# Minibinder mutations against a tail fiber protein

Target, a tail fiber protein: MTIFIIDGTNPIMDAVGDQPTERSITLQNKGLSDITEPFTQVLVQAGQKVTFTLIGDEAHKQLLDNLDQINGLKGNVLQIVPTEAEEPTVPASGL

Starting binder: SMLRRYTRETRGYVNGRRFDDALRTIEMAKAHVKQHGLPDDGYKKFNFLKQLVINYRVAVNNGDDKLRRQAFQDINDIMDVLLAAA

A model of the two together, with the target as the first chain:
Amino acid sequence: MTIFIIDGTNPIMDAVGDQPTERSITLQNKGLSDITEPFTQVLVQAGQKVTFTLIGDEAHKQLLDNLDQINGLKGNVLQIVPTEAEEPTVPASGL
Amino acid sequence: SMLRRYTRETRGYVNGRRFDDALRTIEMAKAHVKQHGLPDDGYKKFNFLKQLVINYRVAVNNGDDKLRRQAFQDINDIMDVLLAAA
Repeated sequence: MTIFIIDGTNPIMDAVGDQPTERSITLQNKGLSDITEPFTQVLVQAGQKVTFTLIGDEAHKQLLDNLDQINGLKGNVLQIVPTEAEEPTVPASGL
Repeated sequence: SMLRRYTRETRGYVNGRRFDDALRTIEMAKAHVKQHGLPDDGYKKFNFLKQLVINYRVAVNNGDDKLRRQAFQDINDIMDVLLAAA
């Protein structure tokens, strides 16, 4: 059983009017060969990381599908890793 | 099987650098997977193959020998997987 909240005006809505999801993606190549991801055309040299911006959920799904294919061929060498963030911690303000 | 036939035809076209024919054959394979309710893994592999062939064509056209060799090797590797599974 799915738990859901129903209010009397708008209990469930489709994702109509979605804003494109913007993602910062970092790929790390732990393999011995340079790898080009064919959808984004991003080249990740052997032993290196590359960070790029990807727009949209469909693009993200296609990237993930392609990473699975690459890793199936090459032995789990091309992985999404955390993007290095240069953010200061925002101080708790007001309370 | 039809997916094995599509894969072999695609390989022939890629080897002959007949890129439009290769891409058309790949789309027929993807459509066949969907039309017959075959496992989605086949669709994903042919879609991956499509993107590789596009990149190979670009590398051939631009004279980028490194990208050309990389794409061609990956094309052959995914085709071998497709033929083994079919």

All structures and binding effects here come from computation, not measurement.

## Design 1: K45L/L52M

The K45L/L52M variant is predicted to lose much of its affinity. In the starting binder, K45 hydrogen-bonds to target Q69 and L52 rests against target P38, both from helix 3. Leucine cannot make that hydrogen bond, but the variant has no reliable placement on the target, and neither mutation can be singled out.

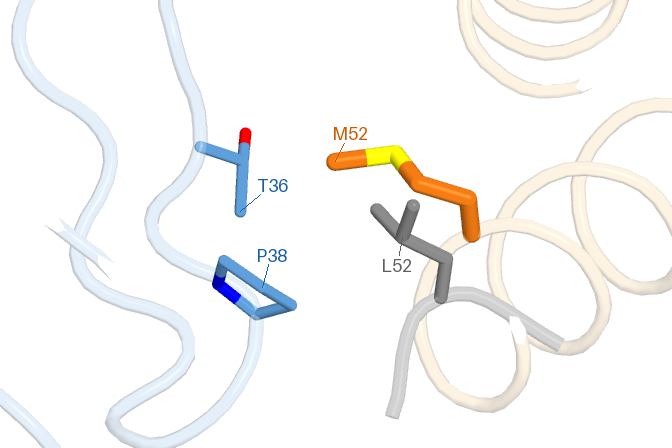
L52M near target T36 and P38, with the old side chain gray, the new one orange and target residues blue. Each close-up shows one of several predicted models, with close polar atoms joined by dashes; some don't hold up in repeat predictions, and the text doesn't count them.

## Design 2: K44N/D77E

After K44N/D77E, predicted affinity is lower. On binder helix 3, K44 lies against target D65 and forms a salt bridge with it, whereas the short, neutral N44 only grazes target Q69. On helix 4, E77 keeps the contact with target L73 and adds a salt bridge to target K74, apparently too little to compensate.

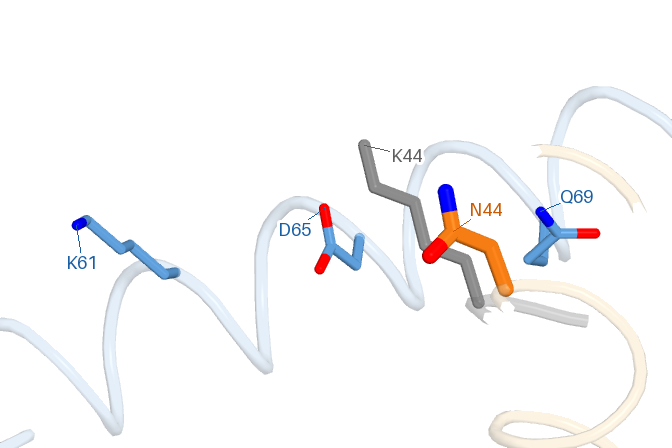
K44N with target K61, D65 and Q69.

## Design 3: D77M

Set against the running best, D77M is indistinguishable in modelled binding. Methionine leans on target L73 as aspartate does, so a more hydrophobic side chain seems to add little here. The binder keeps D77.

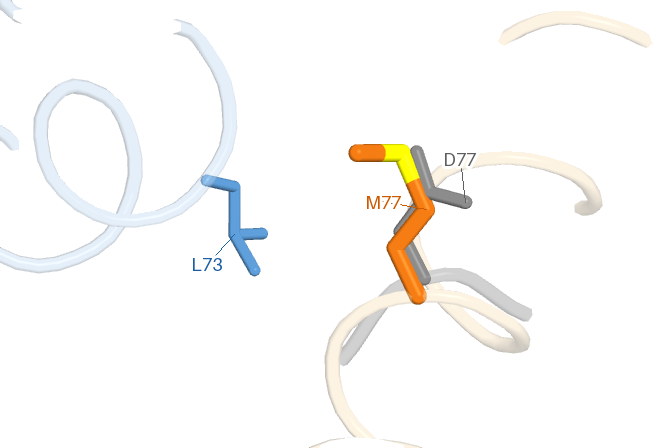
D77M beside target L73.

## Design 4: F48I/L52Q

The F48I/L52Q variant is expected to bind far less tightly than the running best. Binder F48, on helix 3, sits among target loop residue P38 and helical residues N66, Q69 and I70. Isoleucine shrinks this side chain, while glutamine makes position 52 polar. Either could spoil the packing, though no dependable bound structure emerges.

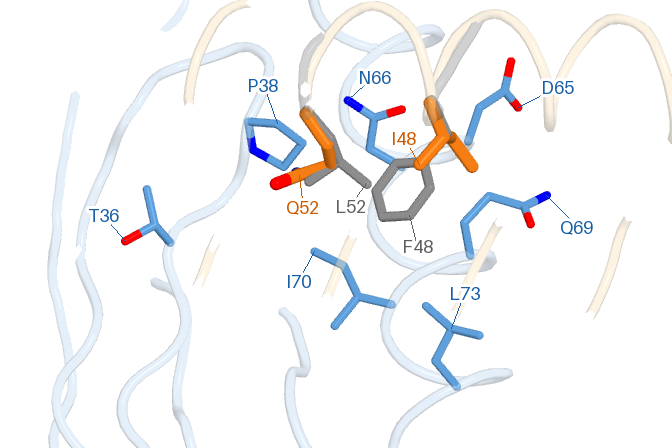
F48I/L52Q laid onto the earlier design's pose, near target P38, N66, Q69 and I70.

## Design 5: K45Q/D77L

The K45Q/D77L variant roughly keeps its predicted affinity. Binder Q45 loses the hydrogen bond to target Q69 and barely reaches it, while L77 maintains contact with target L73. That bond may be dispensable, or leucine may offset its loss. Neither mutation is carried forward.

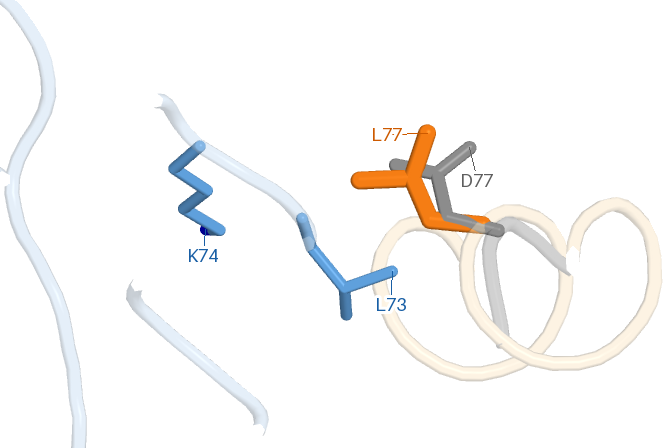
D77L with target L73 and K74.

## Design 6: K45H/V81K

After K45H/V81K, computed affinity is much lower. Binder H45 still hydrogen-bonds to target Q69. On helix 4, V81 only brushes target L73, whereas K81 packs against it and hydrogen-bonds to the backbone of target G72. These contacts do not explain the drop.

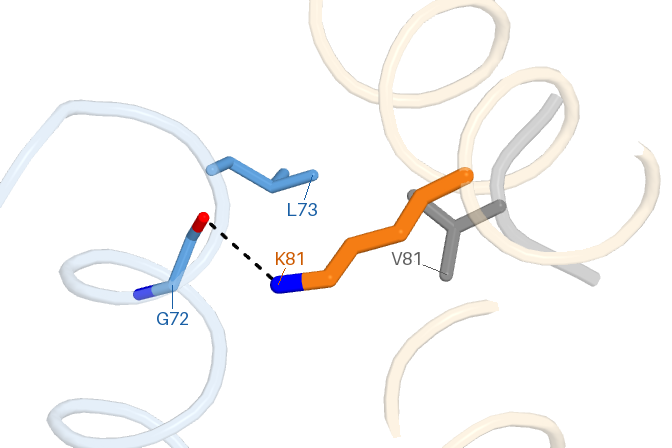
V81K with target G72 and L73.

## Design 7: F48L/V81T

Compared with the running best, F48L/V81T is far inferior in predicted binding. The variant cannot be placed on the target with confidence. Binder F48 is closely packed and V81 is peripheral, so losing the aromatic ring is the likelier cause, although this pair does not isolate it.

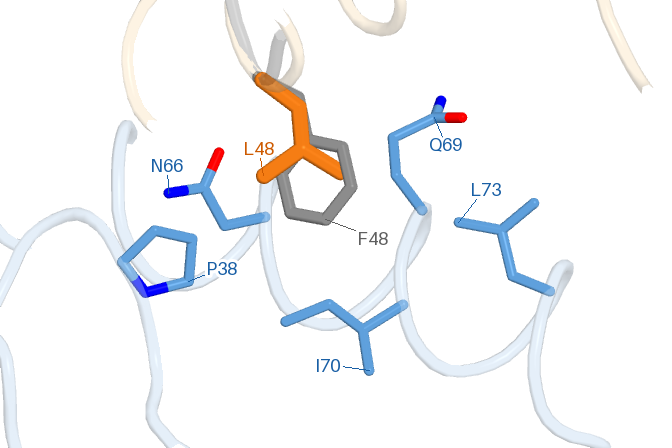
F48L among target P38, N66, Q69, I70 and L73.

## Design 8: K44R/K45Q

The K44R/K45Q variant is expected to bind less tightly than the running best. Binder R44 forms salt bridges with target D65 and D68 but lacks lysine's packing against D65, and Q45 again gives up the bond to target Q69. An extra charge pair seemingly does not replace those contacts.

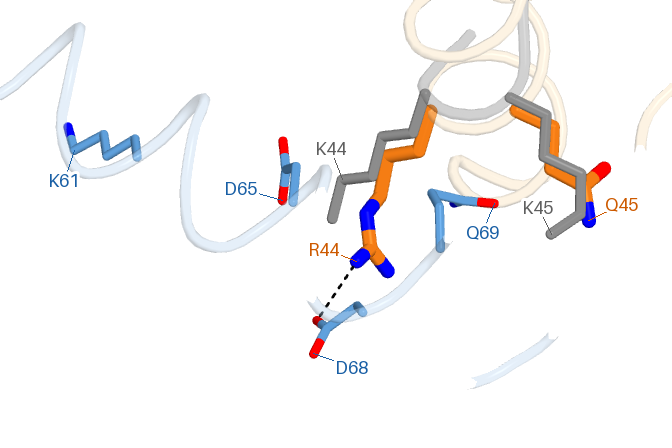
K44R/K45Q with target K61, D65, D68 and Q69.

## Design 9: D74E/D77N

The D74E/D77N variant loses a great deal of predicted affinity. On binder helix 4, E74 preserves the salt bridge to target K74, but N77 scarcely meets target L73. Binder K66 also loses its salt bridge to target D34, suggesting that the changes disturb how this helix sits.

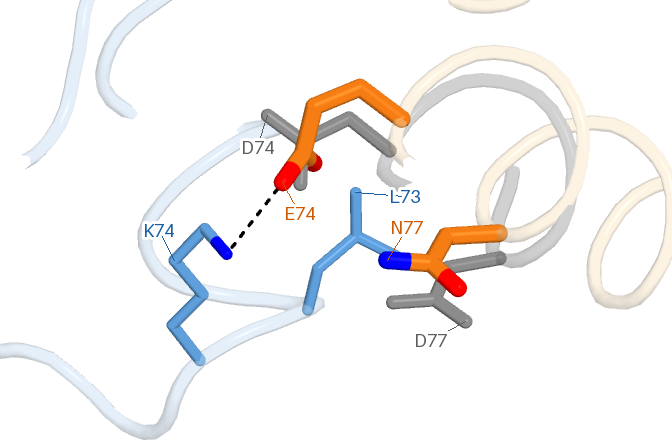
D74E/D77N with target L73 and K74.

## Design 10: F48L/Q70R

After F48L/Q70R, modelled affinity is far lower. Besides removing the F48 ring, the pair replaces binder Q70, which hydrogen-bonds from helix 4 to target strand residue T36, with a longer, charged side chain. The resulting complex is too uncertain to show new contacts.

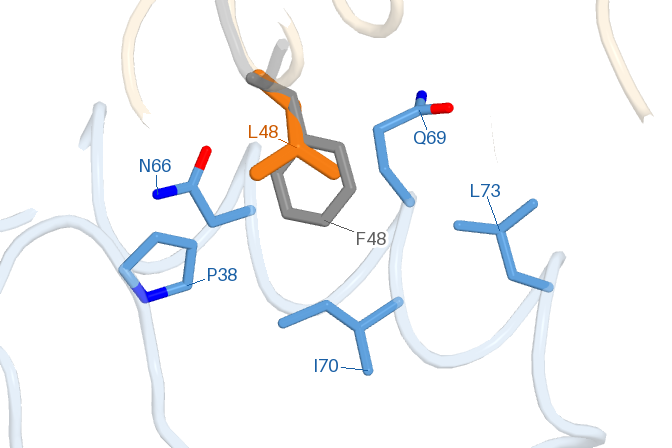
F48L with target P38, N66, Q69, I70 and L73.

## Design 11: I78F

Against the running best, I78F shows far inferior computed binding. Binder I78, on helix 4, packs against target L73, while F78 only skims target Q69 and L73. Binder N55 also loses its hydrogen bond to the backbone of target P38. The ring probably fits poorly in a space suited to isoleucine.

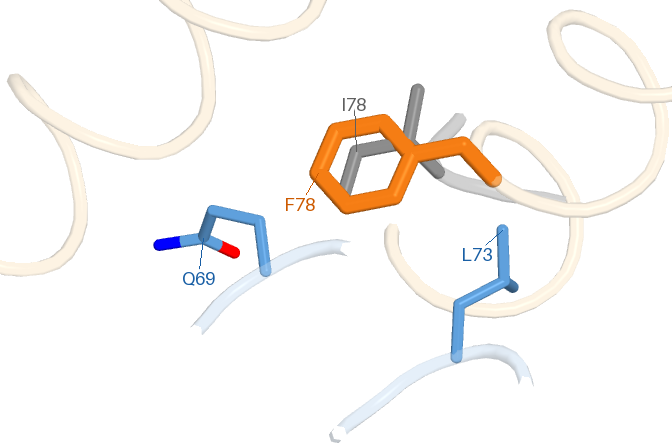
I78F with target Q69 and L73.

## Design 12: F48H

Taken alone, F48H is predicted to bind far less tightly than the running best. No trustworthy bound arrangement is found. Histidine is aromatic but smaller and more polar than phenylalanine, which suggests that the surface around target P38 and I70 needs a large nonpolar ring.

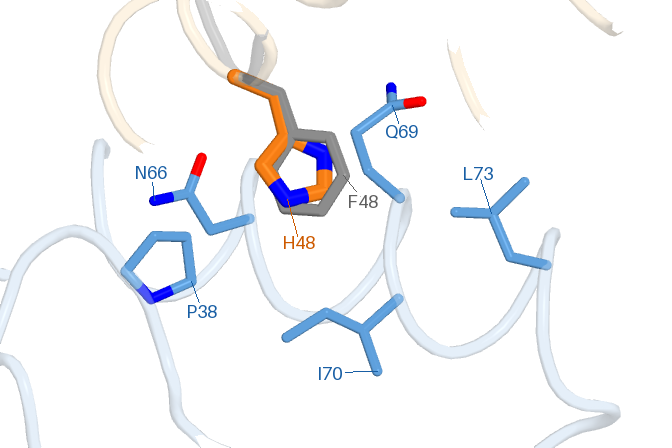
F48H laid onto the earlier design's pose, among target P38, N66, Q69, I70 and L73.

## Design 13: N47S/F48L

The N47S/F48L variant suffers a large loss of predicted affinity. On binder helix 3, S47 loses asparagine's faint contact with target Q62, and L48 reaches target P38 and N66 but no longer Q69 or I70. Binder D41 gains a hydrogen bond to target Q69 and binder K44 packs against it, while binder D77 leaves target L73. Leucine appears to underfill the site, though N47S may contribute.

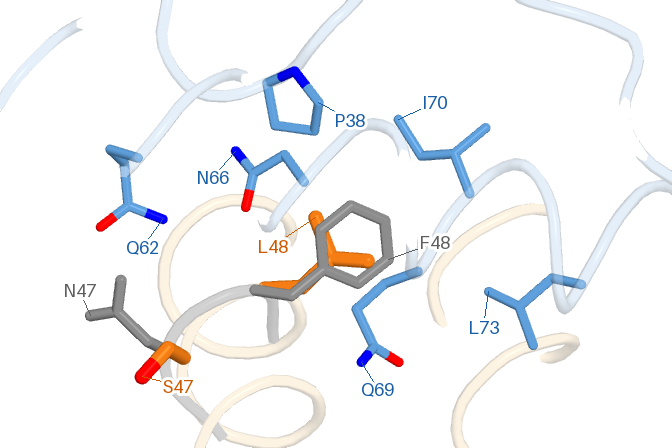
N47S/F48L with target P38, Q62, N66, Q69 and I70.

## Design 14: L52K

After L52K, computed affinity is much lower. The binder no longer settles into a credible pose. Its L52 normally covers the nonpolar ring of target P38, where burying a charge would probably be costly.

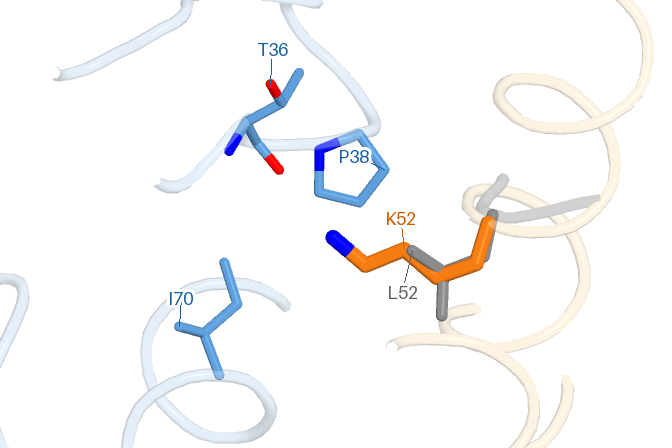
L52K laid onto the earlier design's pose, near target T36, P38 and I70.

## Design 15: Q51S

Set against the running best, Q51S is superior in predicted binding. On binder helix 3, serine retains glutamine's contact with target P38 and adds a hydrogen bond to target N66. Binder F48 now also reaches target L73, perhaps because the shorter side chain lets the helix settle closer. Q51S becomes the running best.

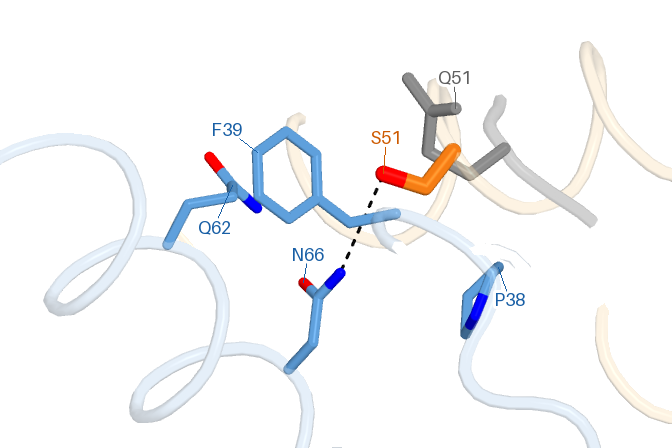
Q51S with target P38, F39, Q62 and N66.

## Design 16: K45S/D77I

Built on Q51S, the K45S/D77I variant is expected to bind far less tightly than the running best. Binder S45 still hydrogen-bonds to target Q69, and I77 still meets target L73, so the local contacts offer no explanation. Farther away, binder K66 loses its salt bridge to target D34, as in design 9, which may contribute.

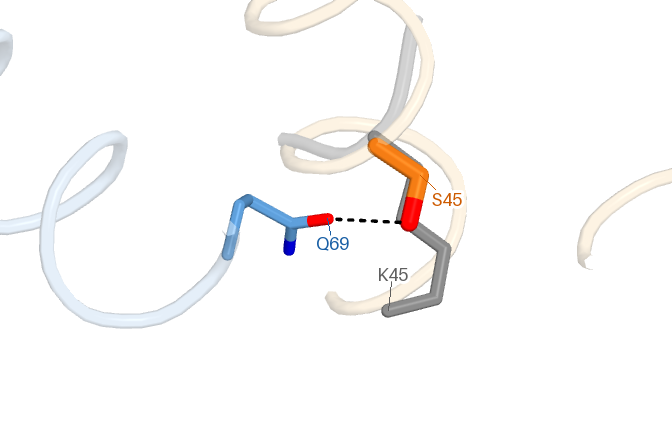
K45S beside target Q69.

## Design 17: S51H/N55L

The S51H/N55L variant gains predicted affinity. Binder H51 keeps serine's contact with target P38 and its hydrogen bond to N66, adds packing against target F39 and Q62, and hydrogen-bonds to Q62, while binder N47 loses its own bond to that residue. A turn along helix 3, L55 trades asparagine's hydrogen bond to target Q41 for packing that extends from target P38 to T36 and Q41. Broader coverage around the target loop plausibly explains the gain, but neither mutation is tested alone. Both are kept.

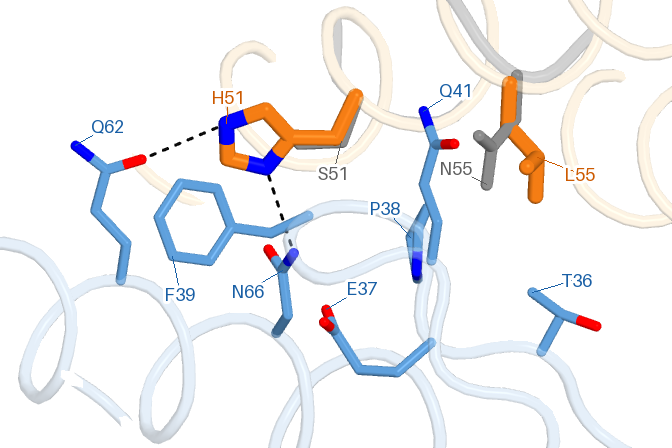
S51H/N55L with target T36, P38, F39, Q41, Q62 and N66.

## The overall best design

Design 17, which is Q51H/N55L relative to the start, is predicted to bind far better than the starting binder, and its interface is modelled with confidence.

Final sequence: SMLRRYTRETRGYVNGRRFDDALRTIEMAKAHVKQHGLPDDGYKKFNFLKHLVILYRVAVNNGDDKLRRQAFQDINDIMDVLLAAA

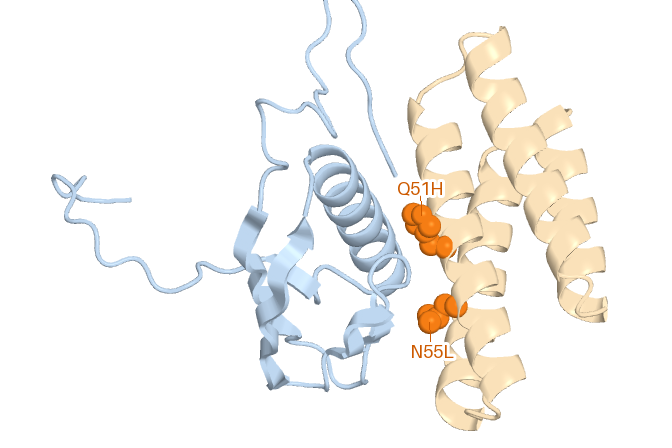
The final complex, with the target pale blue, the binder pale orange and the changed side chains H51 and L55 as orange spheres.

## What this target wants from a binder

The predictions favor nonpolar packing from binder helix 3 around target P38 and the neighboring target helix. Binder F48 is central, and L52 supports it. Histidine at 51, which both packs and hydrogen-bonds, is favored together with leucine at 55. Both improved designs hydrogen-bond from position 51 to target N66.

Around this core, the best model retains salt bridges from binder K44 to target D65, binder K66 to target D34, and binder D74 to target K74. Binder K45 hydrogen-bonds to target Q69, and binder L67 rests on target T36. Position 77 accepts methionine, or leucine alongside K45Q, without predicted gain.

The predictions argue against smaller or more polar side chains at binder position 48, lysine at 52 and phenylalanine at 78. Replacing K44 or D74 also fares poorly, though only paired mutations test this. An added salt bridge or hydrogen bond at the edge is no assurance of tighter predicted binding.